# Fitting a minibinder to a bacterial deaminase-reductase domain protein

A loop phenylalanine, with an aspartate right beside it, marks the site on our target, a bacterial bifunctional deaminase-reductase domain protein. We begin with a 65-residue, three-helix minibinder. Every structure and binding verdict here comes from computation, not experiment.

Target sequence: MGKLIYTAITSLDGYVADKNENFDWAMPSEEVHAFVNDIVRNVGTSLIGRKMYEIMKVWDDIPTDGDSEAMNDYAKIWRTSRKIIYSASLSDLTIANATIERSFNPNSVKKIIAESAKDFDIGGPHLASEAIKANIVDVYHQIIVPVIIGDGNHWLPKDVKLNLELTDVRKFENGFVYLQYRKV

Starting binder: MKEKIQKYKKFFKELKEGKGPGSKYNTVPFIKEMRKDLGEVDDEEDRRELLFILAKFVAMWQFRI

In silico complex, binder last:
Amino acid sequence: MGKLIYTAITSLDGYVADKNENFDWAMPSEEVHAFVNDIVRNVGTSLIGRKMYEIMKVWDDIPTDGDSEAMNDYAKIWRTSRKIIYSASLSDLTIANATIERSFNPNSVKKIIAESAKDFDIGGPHLASEAIKANIVDVYHQIIVPVIIGDGNHWLPKDVKLNLELTDVRKFENGFVYLQYRKV
Amino acid sequence: MKEKIQKYKKFFKELKEGKGPGSKYNTVPFIKEMRKDLGEVDDEEDRRELLFILAKFVAMWQFRI
Repeated sequence: MGKLIYTAITSLDGYVADKNENFDWAMPSEEVHAFVNDIVRNVGTSLIGRKMYEIMKVWDDIPTDGDSEAMNDYAKIWRTSRKIIYSASLSDLTIANATIERSFNPNSVKKIIAESAKDFDIGGPHLASEAIKANIVDVYHQIIVPVIIGDGNHWLPKDVKLNLELTDVRKFENGFVYLQYRKV
Repeated sequence: MKEKIQKYKKFFKELKEGKGPGSKYNTVPFIKEMRKDLGEVDDEEDRRELLFILAKFVAMWQFRI
């Protein structure tokens, strides 16, 4: 039975981007990138919005023989996973292993995940907000960058109260911290 | 094309060196420009370099949108 996983790199105060949509302060090191690859390696399906699809679709084209082992590894991971793109308006896909859904239905998504042998992840705070509000996210991965931003695009929605259990923690050399929580 | 590739490499290096809260560097316009250049590039070696540079910028996005 699969699980729904939400992963984000955030400032200490929980932002994935500032109010100008800048996130350059959150650039992962090779070590952090390799670690993220390990936690997403066995995800069979990614649930993503149109904005994330438009940014990430280039991974189908990125060669696997470059200088960065973490990037080579991720190019392989991306191509192996299935993608479900949620968009009311997108007509064409330019990547392999992908389908379009016109709306995000938490109950239907929960059923598909429960019937799967592999886990799902969900990409981007907007789509993840729908899943969190419906309490269908099973695992939360947060990688905290040692900066405070003050305002911007928060990784979690407002007005939601959920109890979580800490299941893992890791400190990286550059002051990044990984936290893993599960739904109780 | 090669001049553009060196521009993108220089920008990425400056981004790594200038990291911090409220950075003046915005990667979104450069990502859009590089994607346009990918549609126009003919030389395979230039295409490969552009793809690897773009991957570095996009890796920053994979947990943001």

Each mutant carries one or more swaps in the binder and is compared with the template, the best design so far.

## p.Leu38Arg

Binder Leu38, in the second helix, only grazes target Val58. With p.Leu38Arg installed, the binder is predicted to be far inferior. No reliable complex emerges. So slight a contact does not explain this, though a charge here may disturb the binder's own packing. The template stays.

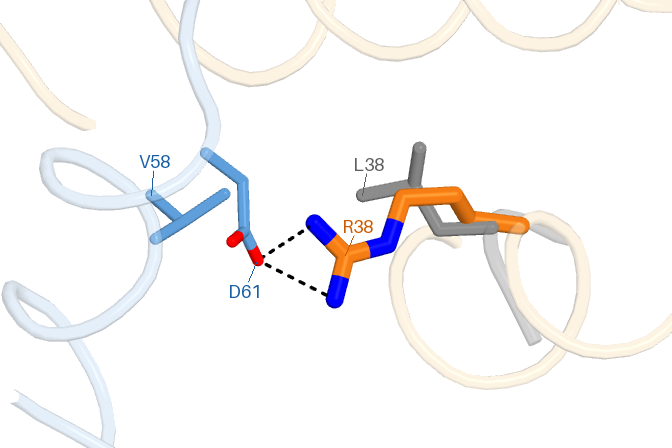
The p.Leu38Arg swap near target Val58 and Asp61, with the old side chain gray, the new one orange and target residues blue. Dashes in these pictures mark polar contacts in a single prediction; some don't hold up in repeat predictions, and the text doesn't count them.

## p.Ala55Val, p.Met60Asn and p.Gln62Ile

In the binder's third helix, Ala55 meets target Trp59 and Ile62, Met60 lies against target Phe23, Asp24, Met27 and Pro28, and Gln62 meets target Met56 and Tyr74. In brief, the prediction is much worse. The mutant finds no dependable placement. Branched side chains may crowd the helix, or asparagine may suit methionine's greasy surroundings poorly. We keep the template.

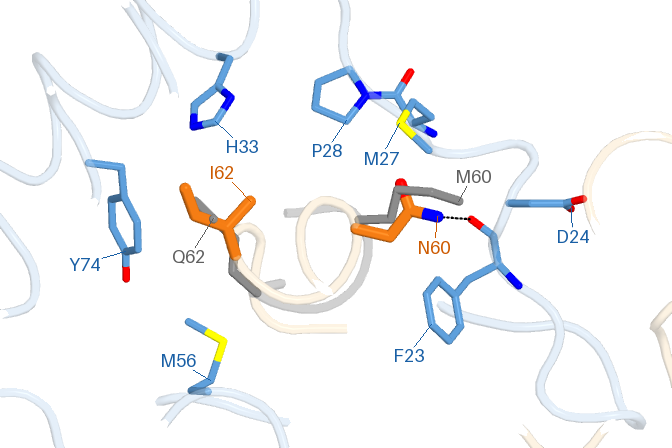
The p.Gln62Ile and p.Met60Asn swaps, with target Phe23, Met27, Met56 and Tyr74.

## p.Leu54Pro and p.Ile65Leu

Binder Leu54 rests on target Val58, while the terminal Ile65 touches target Lys51 and forms a backbone hydrogen bond with target Gly124. This pair is likely to be severely detrimental to binding. The complex cannot be modelled with confidence. Proline, which disrupts helices, is the natural suspect, but it is not tested alone. Neither swap is kept.

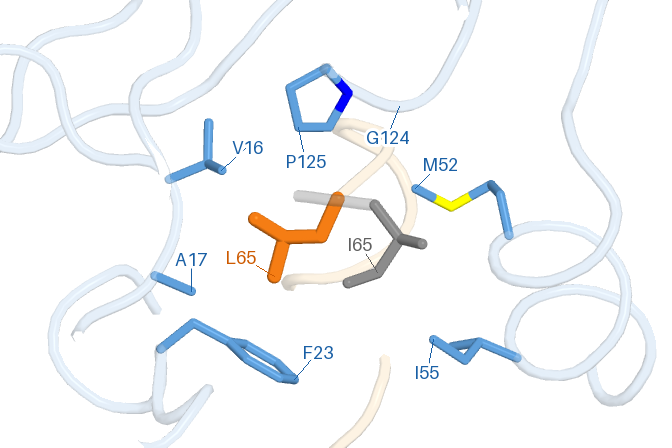
The p.Ile65Leu swap, with target Phe23, Met52, Ile55 and Gly124.

## p.Arg47Trp, p.Phe63Arg and p.Arg64Glu

Binder Arg47 brushes target Asp61, and binder Phe63 sits against target Thr7, Ala8, Ile9 and Val36. Binder Arg64 contacts target Ile9, Val16 and Phe23 and hydrogen-bonds to the Ala26 backbone. The mutant complex is predicted to hold far less tightly. Its arrangement is uncertain, and placing a charge in the nonpolar site of Phe63 is one plausible cause. The template stands.

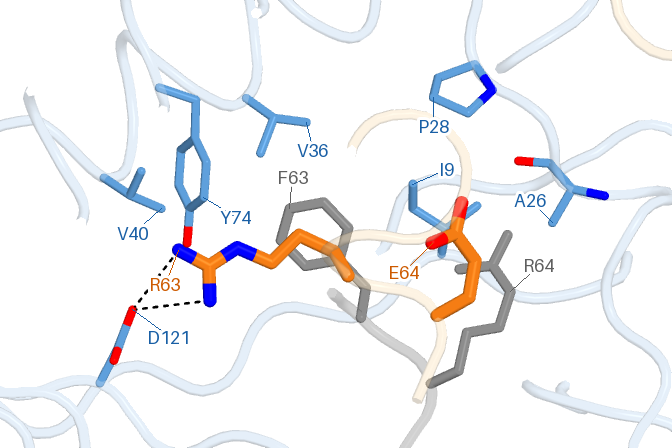
The p.Phe63Arg and p.Arg64Glu swaps, with target Ile9, Ala26 and Val36.

## p.Asn26Leu

Asn26, in a binder loop, skims target Asn20 and Asn22. Swap in leucine and the binder ends up stronger in the prediction. Leu26 lies against target Phe23 and Asp24, and binder Val28 gains target Lys51 and Ile55, although binder Pro21 leaves target Val147. A nonpolar side chain probably covers the aromatic ring better than an amide can. This mutant becomes the template.

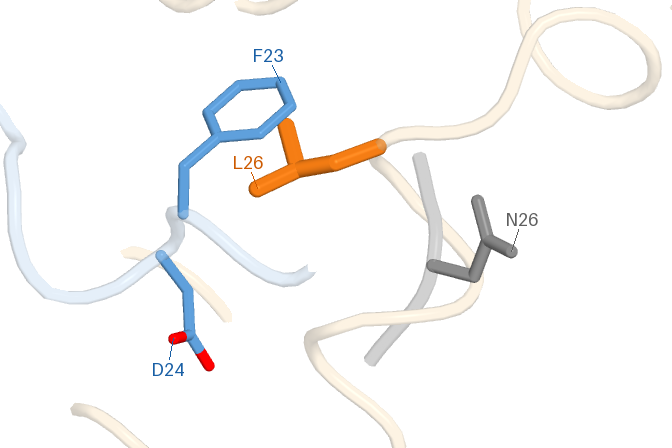
The p.Asn26Leu swap beside target Phe23 and Asp24, with the old binder laid onto the new pose.

## p.Phe52Lys and p.Phe63Gln

Binder Phe52 covers target Ile62, Pro63 and Gly66, and binder Phe63 contacts target Ile9 and Val36. With both swaps installed, the binder is expected to prove far inferior. Lys52 forms a salt bridge with target Asp67, Gln63 retains only Ile9, and contacts with target Asp24 and Met27 fall away elsewhere. The new ion pair apparently cannot repay the lost aromatic packing. The template is unchanged.

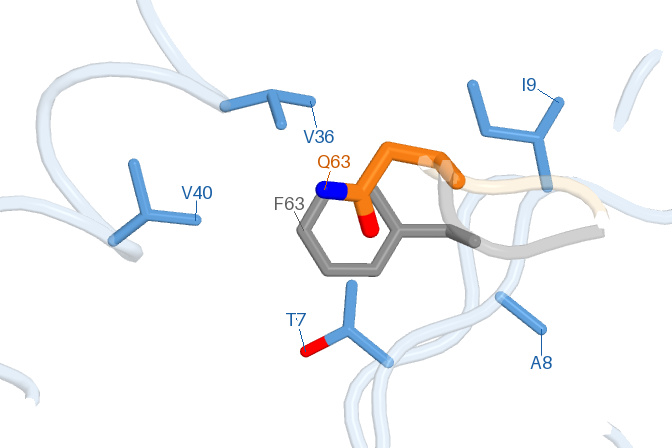
The p.Phe63Gln swap, with target Thr7, Ile9 and Val36.

## p.Phe63Tyr and p.Arg64Ser

Binder Phe63 again starts against target Ile9 and Val36, while Arg64 touches target Phe23 and bonds to the Ala26 backbone. In a word, the predicted effect is neutral. Tyr63 keeps both partners and adds target Thr7. Ser64 stays on Phe23 and bonds to the target Val16 backbone instead. The swaps may each be harmless here, or they may cancel. Neither is carried forward.

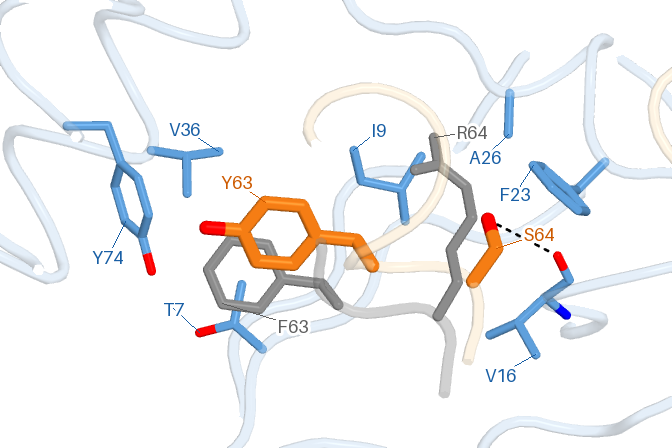
The p.Phe63Tyr and p.Arg64Ser swaps, with target Thr7, Ile9, Val16, Phe23 and Val36.

## p.Leu26Ile and p.Ala55Met

Binder Leu26 contacts target Phe23 and Asp24, and binder Ala55 faces target Trp59 and Ile62. Relative to the template, these swaps are likely detrimental to binding. Met55 reaches target Met71 as well, but Ile26 has no lasting hold on the target. Branching nearer the backbone may keep isoleucine from Phe23, or methionine may be too bulky. We retain the template.

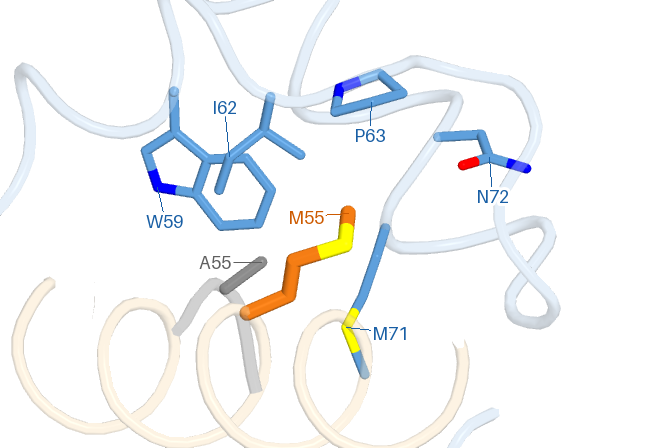
The p.Ala55Met swap, with target Trp59, Ile62 and Met71.

## p.Trp61Tyr, p.Arg64Ser and p.Ile65His

Binder Trp61 contacts target Phe23, Lys51 and Ile55, and Arg64 meets target Phe23 and the Ala26 backbone. Binder Ile65 touches target Lys51, Met52 and Ile55 and bonds to Gly124. The mutant complex is computed to hold more tightly than the template's. Tyr61 settles on target Met52 and Ile55, while Ser64 and His65 lie against Phe23, as binder Ser23 now does. The Ala26 and Gly124 bonds disappear. Better enclosure of Phe23 may outweigh those losses, though no single swap can be credited. All three enter the template.

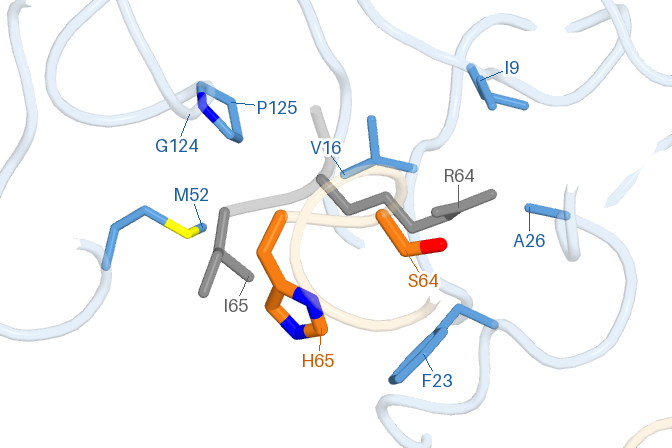
The p.Arg64Ser and p.Ile65His swaps, with target Phe23, Ala26, Met52 and Gly124.

## p.Leu54Met and p.Met60Leu

Binder Leu54 touches target Val58, and binder Met60 touches target Phe23, Asp24 and Met27. Swap in this pair and the modelled binder ends up stronger. Both positions keep their partners, and binder Leu15 regains target Asp24, while small losses occur elsewhere. The contacts offer little explanation beyond a possibly snugger fit. Both swaps are carried forward.

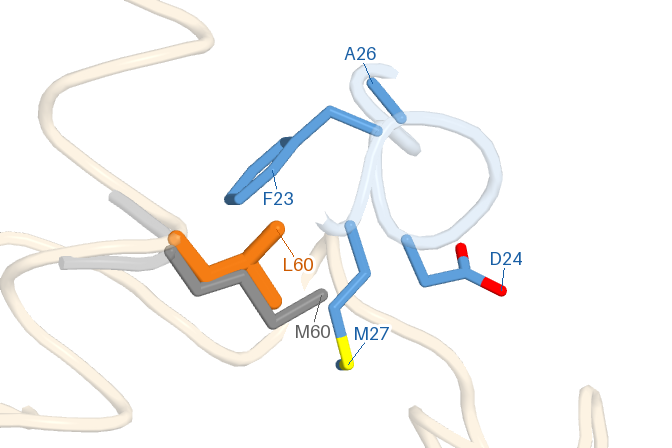
The p.Met60Leu swap, with target Phe23, Asp24 and Met27.

## p.Val28Leu and p.Ala55Gly

Binder Val28, in the second helix, contacts target Ile55, and binder Ala55 meets target Trp59, Ile62 and Met71. With these swaps installed, the binder is predicted to be superior. Leu28 spans target Lys51, Glu54 and Ile55, while Gly55 hardly reaches alanine's partners. Backbone hydrogen bonds appear from binder Phe63 to target Ile9 and from binder His65 to target Gly124. Leucine's reach may help, or glycine may let the helix sit closer. This is the new template.

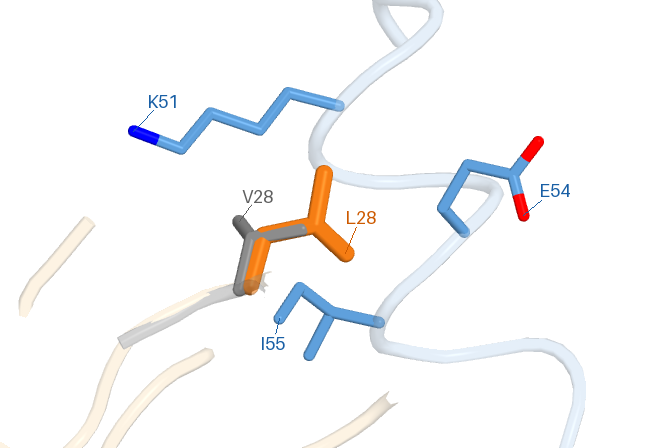
The p.Val28Leu swap, with target Lys51, Glu54 and Ile55.

## p.Pro21Glu and p.Arg35Tyr

Binder Pro21, in a loop, has no persistent partner. Binder Arg35 bonds to the target Glu54 backbone and leans on target Lys57 despite their like charges. In a word, the forecast is worse. Tyr35 adds contacts with target Ile55 and Val58, and Glu21 grazes target Asn22, but binder Ser23 loses hydrogen bonds to target Asn22 and Asp24. Removing proline may loosen that loop, although tyrosine could also be responsible. The template stays.

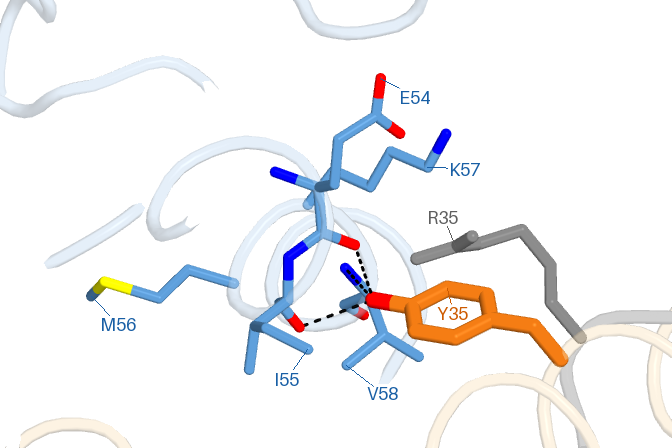
The p.Arg35Tyr swap, with target Glu54, Ile55, Lys57 and Val58.

## p.Leu15Met and p.Leu51Val

Binder Leu15, in the first helix, touches target Asp24, and Leu51, in the third, spans target Asp61, Ile62 and Pro63. The pair is likely detrimental to binding. Met15 adds target Met27, but Val51 retains only Pro63. Binder Arg48 loses its salt bridge to target Asp65, while binder Arg35 gains one to Asp61. Valine may be too short for this stretch of the target. Neither swap is kept.

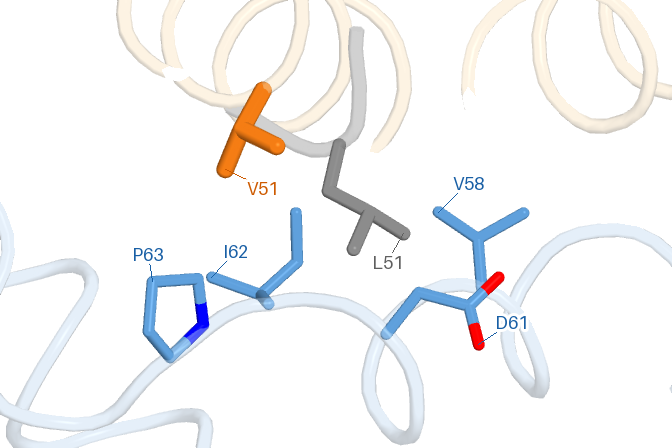
The p.Leu51Val swap, with target Asp61, Ile62 and Pro63.

## p.Phe63Tyr

Binder Phe63 now contacts target Ile9, Pro28, His33 and Val36, with a backbone bond to Ile9. The mutant complex is predicted to hold less tightly. Tyr63 preserves the bond but loses Pro28 and His33. The hydroxyl probably displaces the ring. The earlier neutral result involved another template and an accompanying swap, either of which could have hidden this cost. Phenylalanine stays.

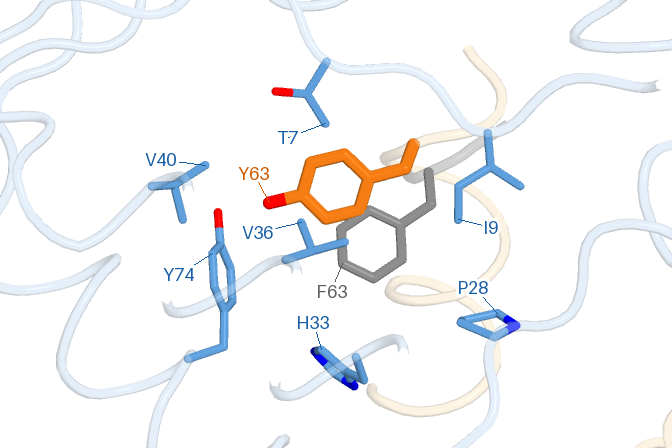
The p.Phe63Tyr swap, with target Ile9, Pro28, His33 and Val36.

## p.Lys16Glu, p.Gly22Tyr and p.Arg35Tyr

Binder Lys16 and Gly22 lightly brush target Met27 and Asn22, respectively, and binder Arg35 meets target Lys57 and the Glu54 backbone. Swap in all three and the binder ends up weaker by prediction. Glu16 rests on Met27, Tyr22 makes only glancing contact, and Tyr35 again adds backbone bonds, while binder Leu60 loses target Asp24. These contacts do not identify a cause. The template stands.

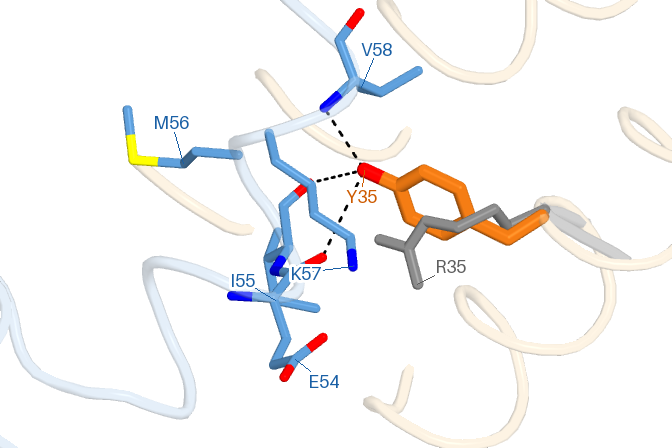
The p.Arg35Tyr swap in this mutant, with target Glu54, Ile55, Lys57 and Val58.

## The resulting design

The best design carries p.Asn26Leu, p.Val28Leu, p.Leu54Met, p.Ala55Gly, p.Met60Leu, p.Trp61Tyr, p.Arg64Ser and p.Ile65His. It is predicted to bind far better than the starting design, and its interface is modelled with confidence.

Final binder: MKEKIQKYKKFFKELKEGKGPGSKYLTLPFIKEMRKDLGEVDDEEDRRELLFIMGKFVALYQFSH

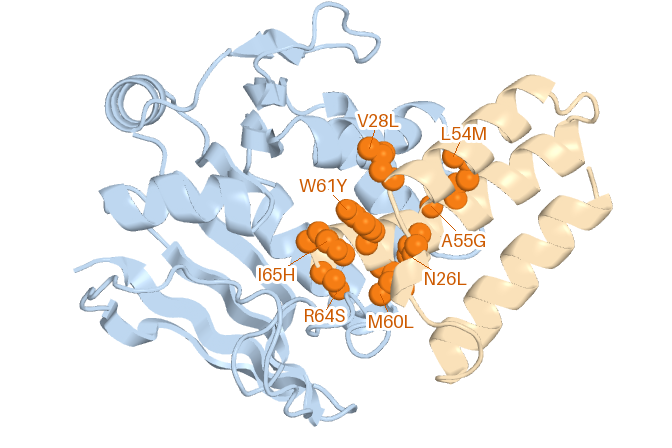
The final complex, with the target pale blue, the binder pale orange and side chains that differ from the start as orange spheres.

## What this target wants

The predictions favor surrounding target Phe23, here with binder Ser23, Leu26, Leu60, Tyr61, Ser64 and His65. Single swaps give the firmest lessons: leucine over asparagine at binder position 26, phenylalanine over tyrosine at 63, and leucine over arginine at 38.

Combined swaps suggest the rest. Nonpolar side chains at binder positions 28, 51, 52 and 54 cover the target's stretch from Lys51 to Pro63, and a very small residue at 55 suits the spot facing target Trp59. Binder Ser23 supplies hydrogen bonds to target Asn22 and Asp24, and binder Arg48 pairs with target Asp65.

The predictions argue against proline in the third helix, charged or strongly polar residues at binder positions 52, 60 and 63, and shortening Leu51. They also discourage chasing contacts for their own sake: Tyr35 adds them, yet both mutants carrying it are predicted to bind more weakly.